Minibinder designs against the FAD assembly factor SdhE from Commensalibacter

Target sequence: MVEQKENISSLEARKRRLIYRATHRGTFEADLIIGQFAMMNVPAMTIIEIEDFEKIMELADTDLMLWLTGFEPYPKKIESPVFLSLYHFAQQNKPNKH

Starting binder sequence: PSFKNLEDREFYIEYYRAQIRLHYAYLRRLRARLKKASGSERERIIREIRVTIFRIIIFRIGLRRAENGEGDSEEMFQKVESLA

Structure prediction before any mutation:
């Protein structure tokens, strides 16, 4: 009973830290895109997905904004299922042409 | 590069600054409307807020490139226009 809570608590603490990092990038735009994605997706992430998202959070905001908007192509080496999900989430915000 | 290129850079700096200012003003209005909205109206406003933020990011990239003299001003403008 108590032993299982310790493992779950450790994983949940890691998830809370990820959401905090994603929502406190320091720019309004990064917080709203990356933070929104984290709040929606991190709760259901597996440990492997969490590890991948943690690597993404180590990237510079200026680089992420270039890549996630498609202003520059992202480097293939940072590609992961989580990165692609974040990328597609950001791309959904691209303006419609009238 | 000629003096014409310097004039183009200054023009685009002013253009991107103006676009950013206008979009932050629009964003303020959208956030105020969101407080009063419900149902499908809320969803539409939230999407418009996200689109507006995406556009601001693109204009900020353009501004930074213009301020640093990075790349060709017309190619940069066309890229910004295509994404924003």
């Amino acid at each position: 009973m108590v032993e299982q809570k310790e493992n779950i608590s450790s994983l949940e603490a890691r998830k809370r830290r990820l959401i905090y990092r994603a929502t406190h990038r320091g720019t309004f735009e990064a917080d709203l895109i990356i933070g929104q994605f984290a709040m929606m997706n991190v709760p259901a992430m597996t440990i492997i997905e969490i590890e991948d998202f943690e690597k993404i959070m180590e990237l510079a905001d200026t680089d992420l904004m270039l890549w996630l908007t498609g202003f520059e192509p992202y480097p293939k080496k940072i590609e992961s299922p989580v990165f692609l999900s974040l990328y597609h989430f950001a791309q959904q915000n691209k303006p419609n042409k009238h | 590069p000629s003096f014409k290129n310097l004039e183009d850079r200054e023009f685009y700096i002013e253009y991107y600054r103006a676009q950013i200012r206008l979009h932050y003003a629009y964003l303020r209005r959208l956030r105020a409307r969101l407080k009063k909205a419900s149902g499908s109206e809320r969803e539409r406003i939230i999407r418009e807020i996200r689109v507006t933020i995406f556009r601001i990011i693109i204009f900020r990239i353009g501004l930074r490139r213009a301020e640093n003299g990075e790349g060709d001003s017309e190619e940069m403008f066309q890229k910004v226009e295509s994404l924003a």

All structures and binding effects here were predicted rather than measured, and may be mistaken.

Design 1. The binder received I61L in helix 2 and M76F in helix 3. I61 had rested against the target's L66 and F71, and M76 against F71. The design ranked far below the start, with no reliable bound structure. Reshaping two neighbors of F71 may have spoiled the fit, though neither could be blamed individually.

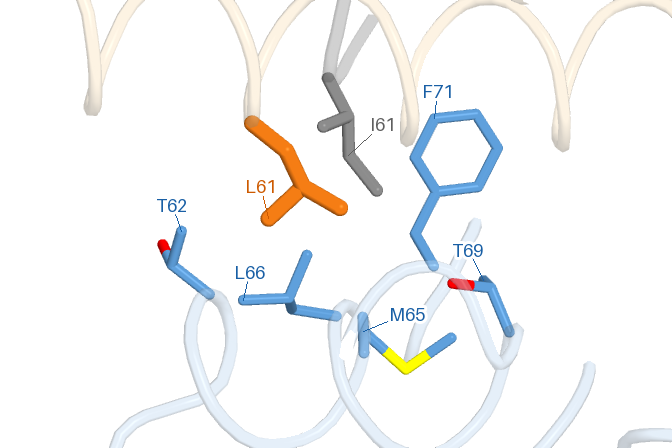
I61L near target M65, L66 and F71, with the old side chain gray, the new one orange and target residues blue. Throughout, dashed lines are the polar contacts of just the one model drawn; a bond that most other predictions lack is treated as absent in the text.

Design 2. F54W enlarged a helix 2 aromatic that lay against target T69, N93, K94 and P95. Predicted affinity rose, making this the best design so far. Tryptophan kept those contacts and reached Q91, so its broader ring probably covered more of this patch.

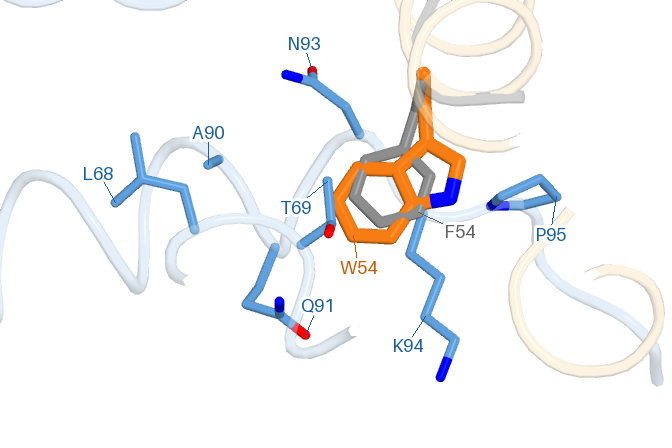
F54W among target T69, Q91, N93, K94 and P95.

Design 3. I58N put a polar amide in helix 2, where isoleucine had initially touched target T69 and F71. The design scored far below the best so far and gave no dependable complex. Asparagine likely lost nonpolar packing and was costly to bury.

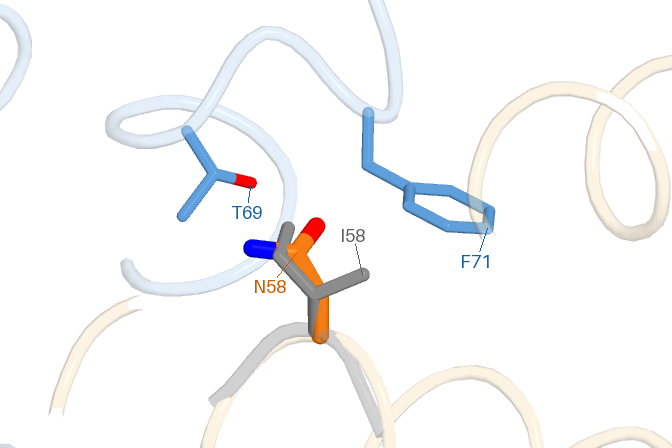
I58N laid onto the earlier design's pose, beside target T69 and F71.

Design 4. V51S replaced a helix 2 valine that leaned on target P95. The ranking held steady, and valine was kept. Serine still touched P95, suggesting that this contact did not need a hydrophobic side chain.

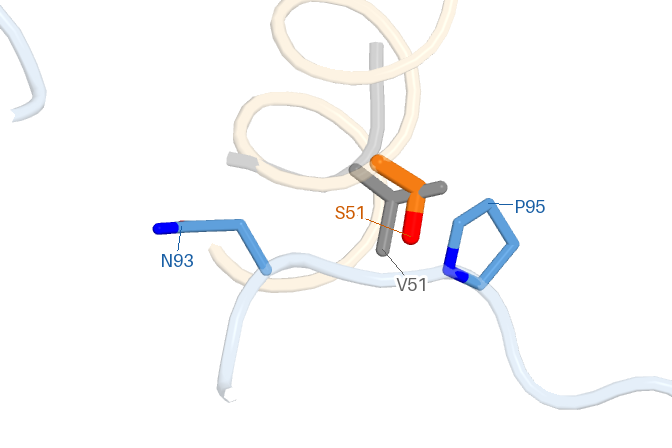
V51S near target N93 and P95.

Design 5. I57F in helix 2 came with S82N in helix 3. I57 had sat against target E29, I33 and M65, while S82 only grazed K97. Predicted affinity fell sharply. F57 added contacts with A30 and T69, and N82 remained peripheral. Crowding by the ring seems plausible, but the replacements were not separated.

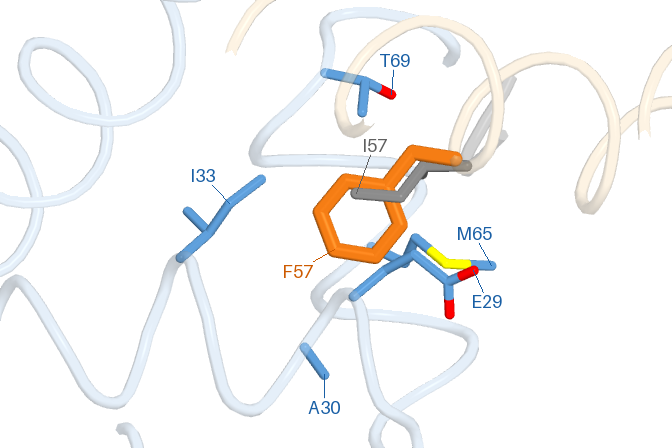
I57F among target E29, A30, I33, M65 and T69.

Design 6. I57V trimmed one carbon from the same isoleucine, between target E29, I33 and M65. The design ranked about level and was not adopted. Valine retained E29 and M65 but lost I33, a contact that was apparently dispensable.

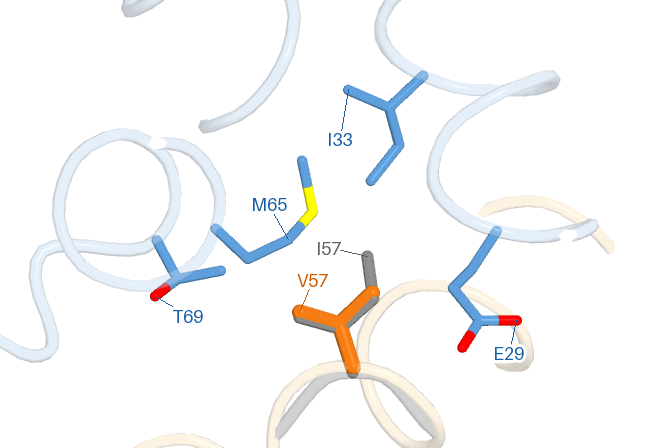
I57V near target E29, I33 and M65.

Design 7. W54F undid the tryptophan lying along the target from T69 to P95, and I57E introduced an acid where isoleucine met E29, I33 and M65. This pair ranked far lower, and no convincing binding mode emerged. Since the starting binder had docked with F54, suspicion fell on E57, a negative charge in a largely nonpolar site beside the target's own E29.

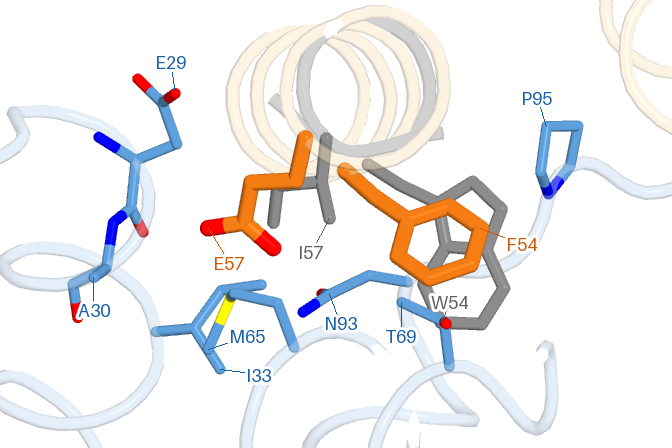
W54F and I57E laid onto the earlier design's pose, near target E29, M65, T69 and P95.

Design 8. Two side chains were shortened: I53V in helix 2, where isoleucine touched target F28, E29 and L32, and M76A in helix 3, where methionine touched F71. The design scored above the best so far, and both were carried forward. V53 added I33, while A76 nearly left F71. Binder R65 now packed against F71 and E72, and I58 lost F71. Less bulk may have let the helices settle differently, though either replacement could have been responsible.

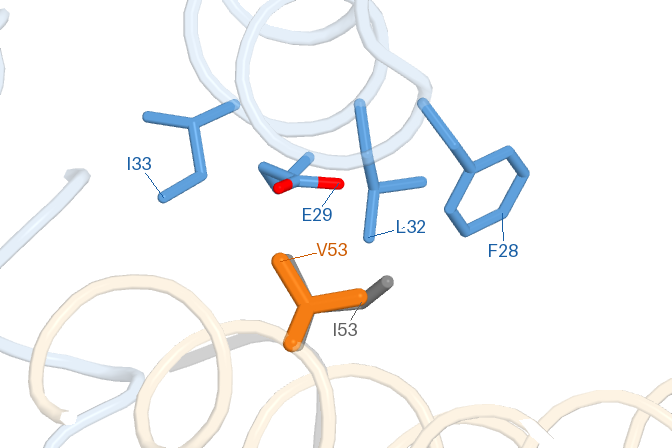
I53V beside target F28, E29, L32 and I33.

Design 9. W54F was tried alone, at a point when the tryptophan touched target T69, A90, Q91, N93, K94 and P95. Predicted affinity fell, so W54 stayed. Phenylalanine lost A90 and Q91, and new contacts from binder I56 and I57 did not compensate. This supported the idea that the larger ring's reach mattered.

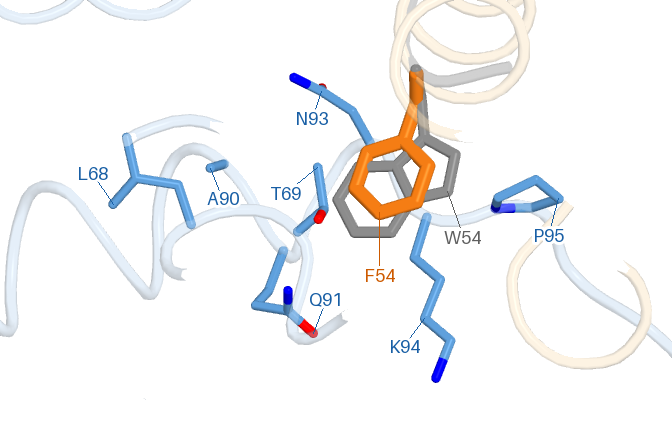
W54F near target T69, A90, Q91 and P95.

Design 10. S82E placed an acid in helix 3, where serine just brushed target K97. The ranking hardly moved, and serine was retained. Glutamate only skimmed K94 and K97, probably too loosely for the opposite charges to help. Elsewhere, binder I49 gained target F28, and binder K79 lost a salt bridge to E72.

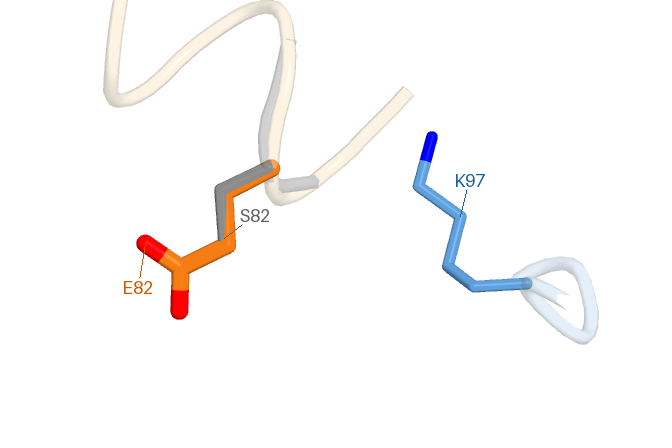
S82E near target K97.

Design 11. Methionine went into two positions: L27M in helix 1, where leucine lay against target F28, and R55M in helix 2, where arginine lay against P95. The design ranked lower and was dropped. M27 still met F28, but M55 scarcely reached P95. Either that loss or a more flexible partner for F28 could have been the cost.

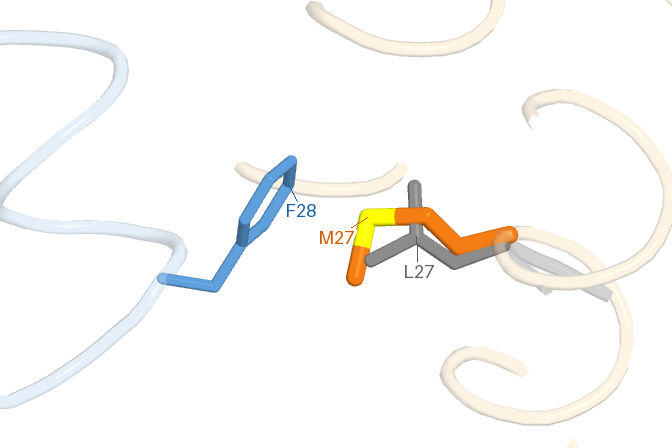
L27M beside target F28.

Design 12. R50H and R65L replaced two helix 2 arginines. R50 had hydrogen-bonded to target N93, while R65 had touched F71 and formed a salt bridge with E72. Predicted affinity was essentially unchanged, and both arginines stayed. H50 kept the hydrogen bond and added L32, while L65 retained only F71. Either the salt bridge contributed little or the effects canceled.

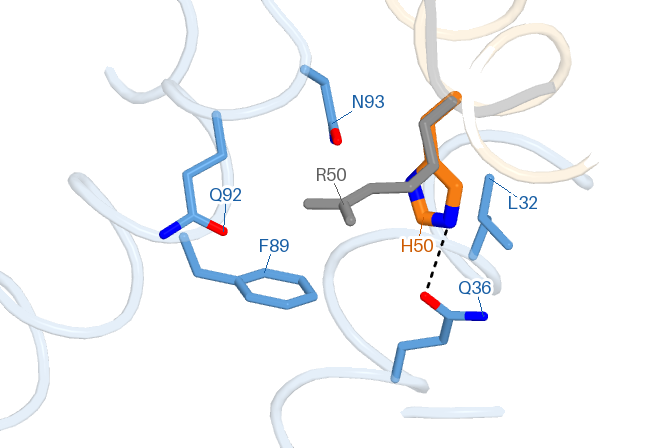
R50H near target L32, Q36 and N93.

Design 13. R50K changed the hydrogen-bonding partner of target N93, and K79P replaced a helix 3 lysine that packed against F71, bonded to its backbone and paired with E72. The design scored far below the best so far, without a credible docked structure. Proline was the likelier culprit, since it disrupts helices and cannot make lysine's polar contacts, but R50K was not tested alone.

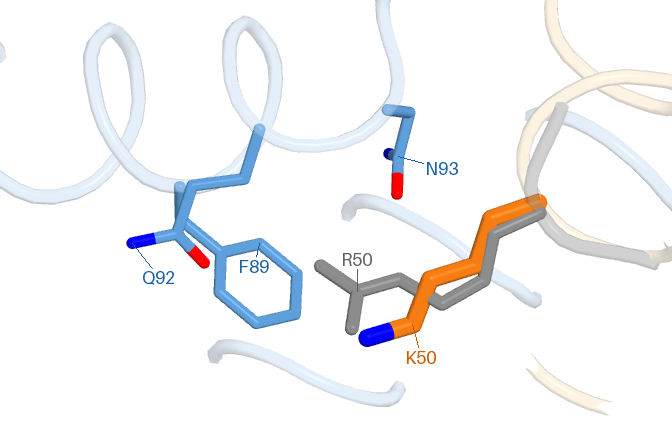
R50K laid onto the earlier design's pose, near target F89, Q92 and N93.

Design 14. K4S changed a loop residue near the binder's N-terminus that had no lasting contact with the target. The ranking stayed much the same, and lysine was kept. Serine also made no steady contact, which likely explains the indifference.

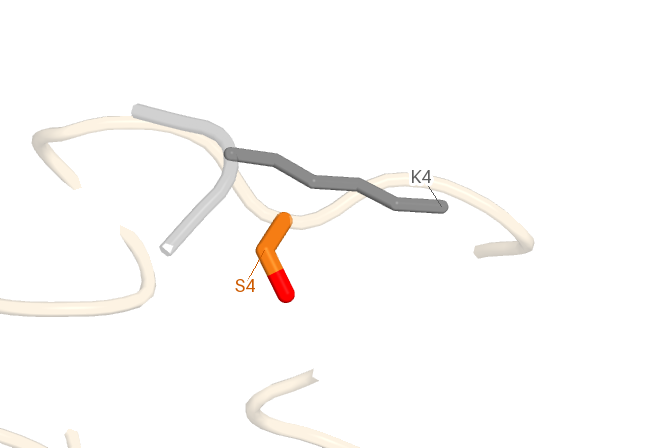
K4S, with no target residue close enough to be drawn.

Design 15. V53A and F59Y both altered helix 2. V53 had touched target F28, E29, L32 and I33, whereas F59 had no persistent target contact. Predicted affinity rose, and this became the best design so far. A53 touched only E29 and Y59 stayed off the interface, but binder I49 gained F28 and I56 gained E29. Alanine may have allowed those neighbors closer, although tyrosine could have helped through the binder's own fold.

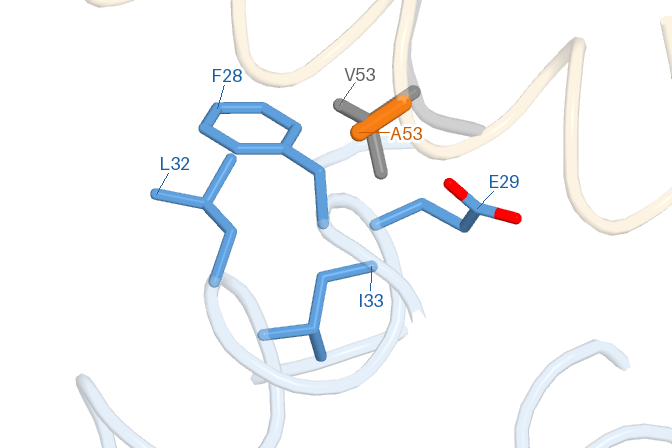
V53A beside target F28, E29, L32 and I33.

Design 16. L27D put an acid in place of the helix 1 leucine on target F28, and R64L replaced a helix 2 arginine resting on T62. The pair ranked lower and was discarded. D27 remained against F28, while L64 hardly reached T62. Binder A53 gained I33, but I49 no longer packed against F28, nor R50 against N93. A carboxylate probably suited the aromatic ring poorly, though its effect was not isolated.

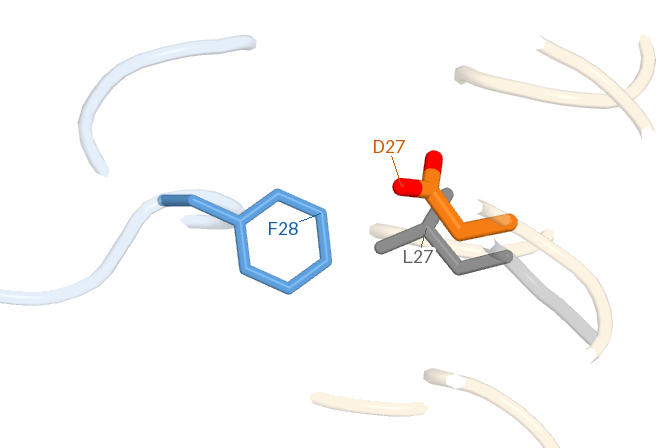
L27D beside target F28.

Design 17. R64I replaced the same arginine on target T62, and L83F enlarged a helix 3 leucine on F71. The design scored about even with the best so far and was not kept. I64 made only glancing contact with T62, while F83 touched G70 as well as F71. Both sites may be permissive, or a gain may have offset a loss.

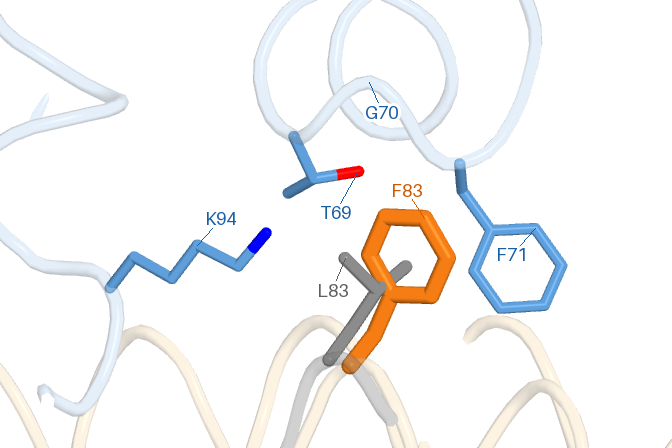
L83F near target G70 and F71.

Design 18. I61F put a ring in helix 2 where isoleucine met target M65, L66 and F71, and E81D shortened a helix 3 acid at the fringe of K97. Predicted affinity fell steeply. Both residues kept their partners, and binder I58 regained F71, so the contacts did not explain the drop. Together with design 1, it hinted that position 61 needs isoleucine's shape, though both tests included a second replacement.

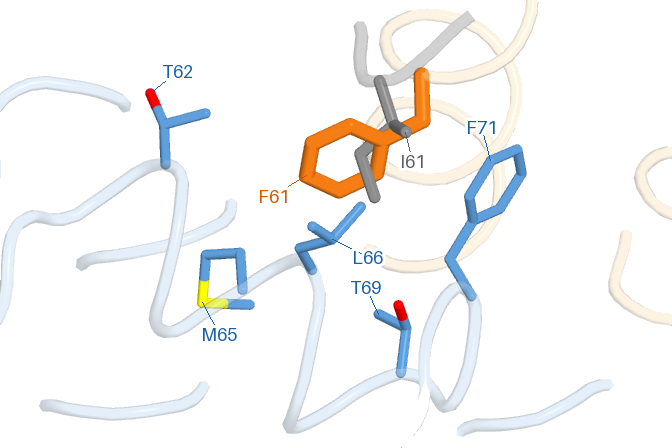
I61F among target M65, L66 and F71.

Design 19. I58L moved the branch point of a helix 2 side chain resting on target T69. The ranking showed no real change, and isoleucine stayed. Leucine kept T69, while binder K79 lost its salt bridge to E72. Set beside the asparagine result, this suggested that nonpolar character mattered more here than exact shape.

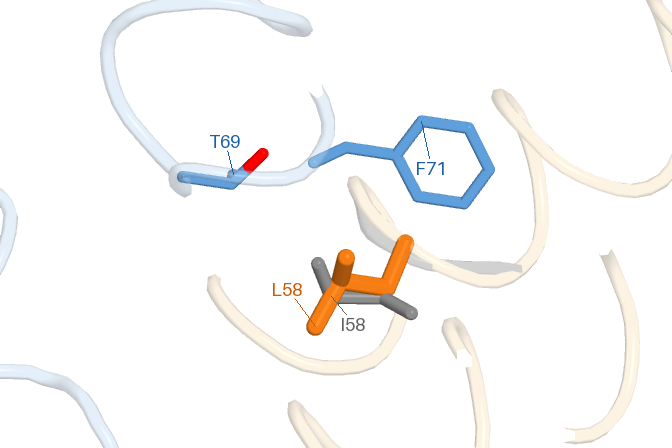
I58L near target T69 and F71.

Design 15 was the best overall. It carried I53A, F54W, F59Y and M76A, ranked far above the start and had a confidently predicted interface.

Final binder sequence: PSFKNLEDREFYIEYYRAQIRLHYAYLRRLRARLKKASGSERERIIREIRVTAWRIIIYRIGLRRAENGEGDSEEAFQKVESLA

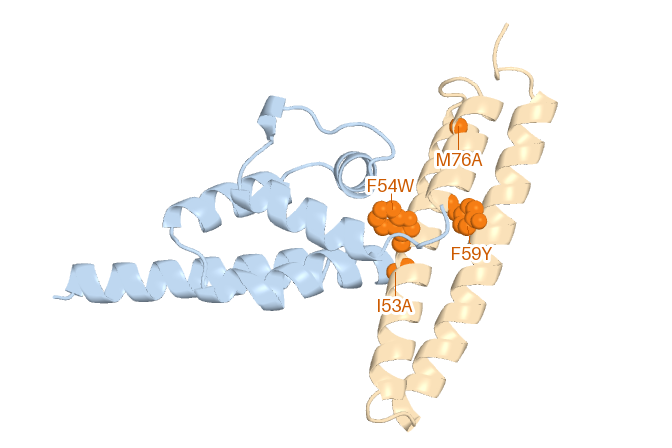
The final complex, with the target pale blue, the binder pale orange and side chains that differ from the start as orange spheres.

For this target, the predictions favor a binder whose second helix carries most of the interface. The clearest preference is tryptophan at binder position 54, spanning target T69, A90, Q91 and N93 to P95. Next to it, they favor medium-sized aliphatic residues: isoleucine or valine at 57 against M65, isoleucine or leucine at 58 against T69, and isoleucine at 61 against M65, L66 and F71. Small residues at 53 and 76, leucine at 27 on target F28, and lysine at 79 on F71 also appear favorable, though that evidence comes from paired replacements.

Binder Y24 and R60 provide a hydrogen bond and a salt bridge to target E29, and V80 and L83 help cover F71, but the need for these contacts was not tested. Binder positions 4, 51 and 82 tolerated the replacements tried, and losing one salt bridge to target E72 came with no evident cost. The predictions argue against asparagine at 58 and, less directly, against acids at 27 or 57, phenylalanine at 57 or 61, and proline at 79.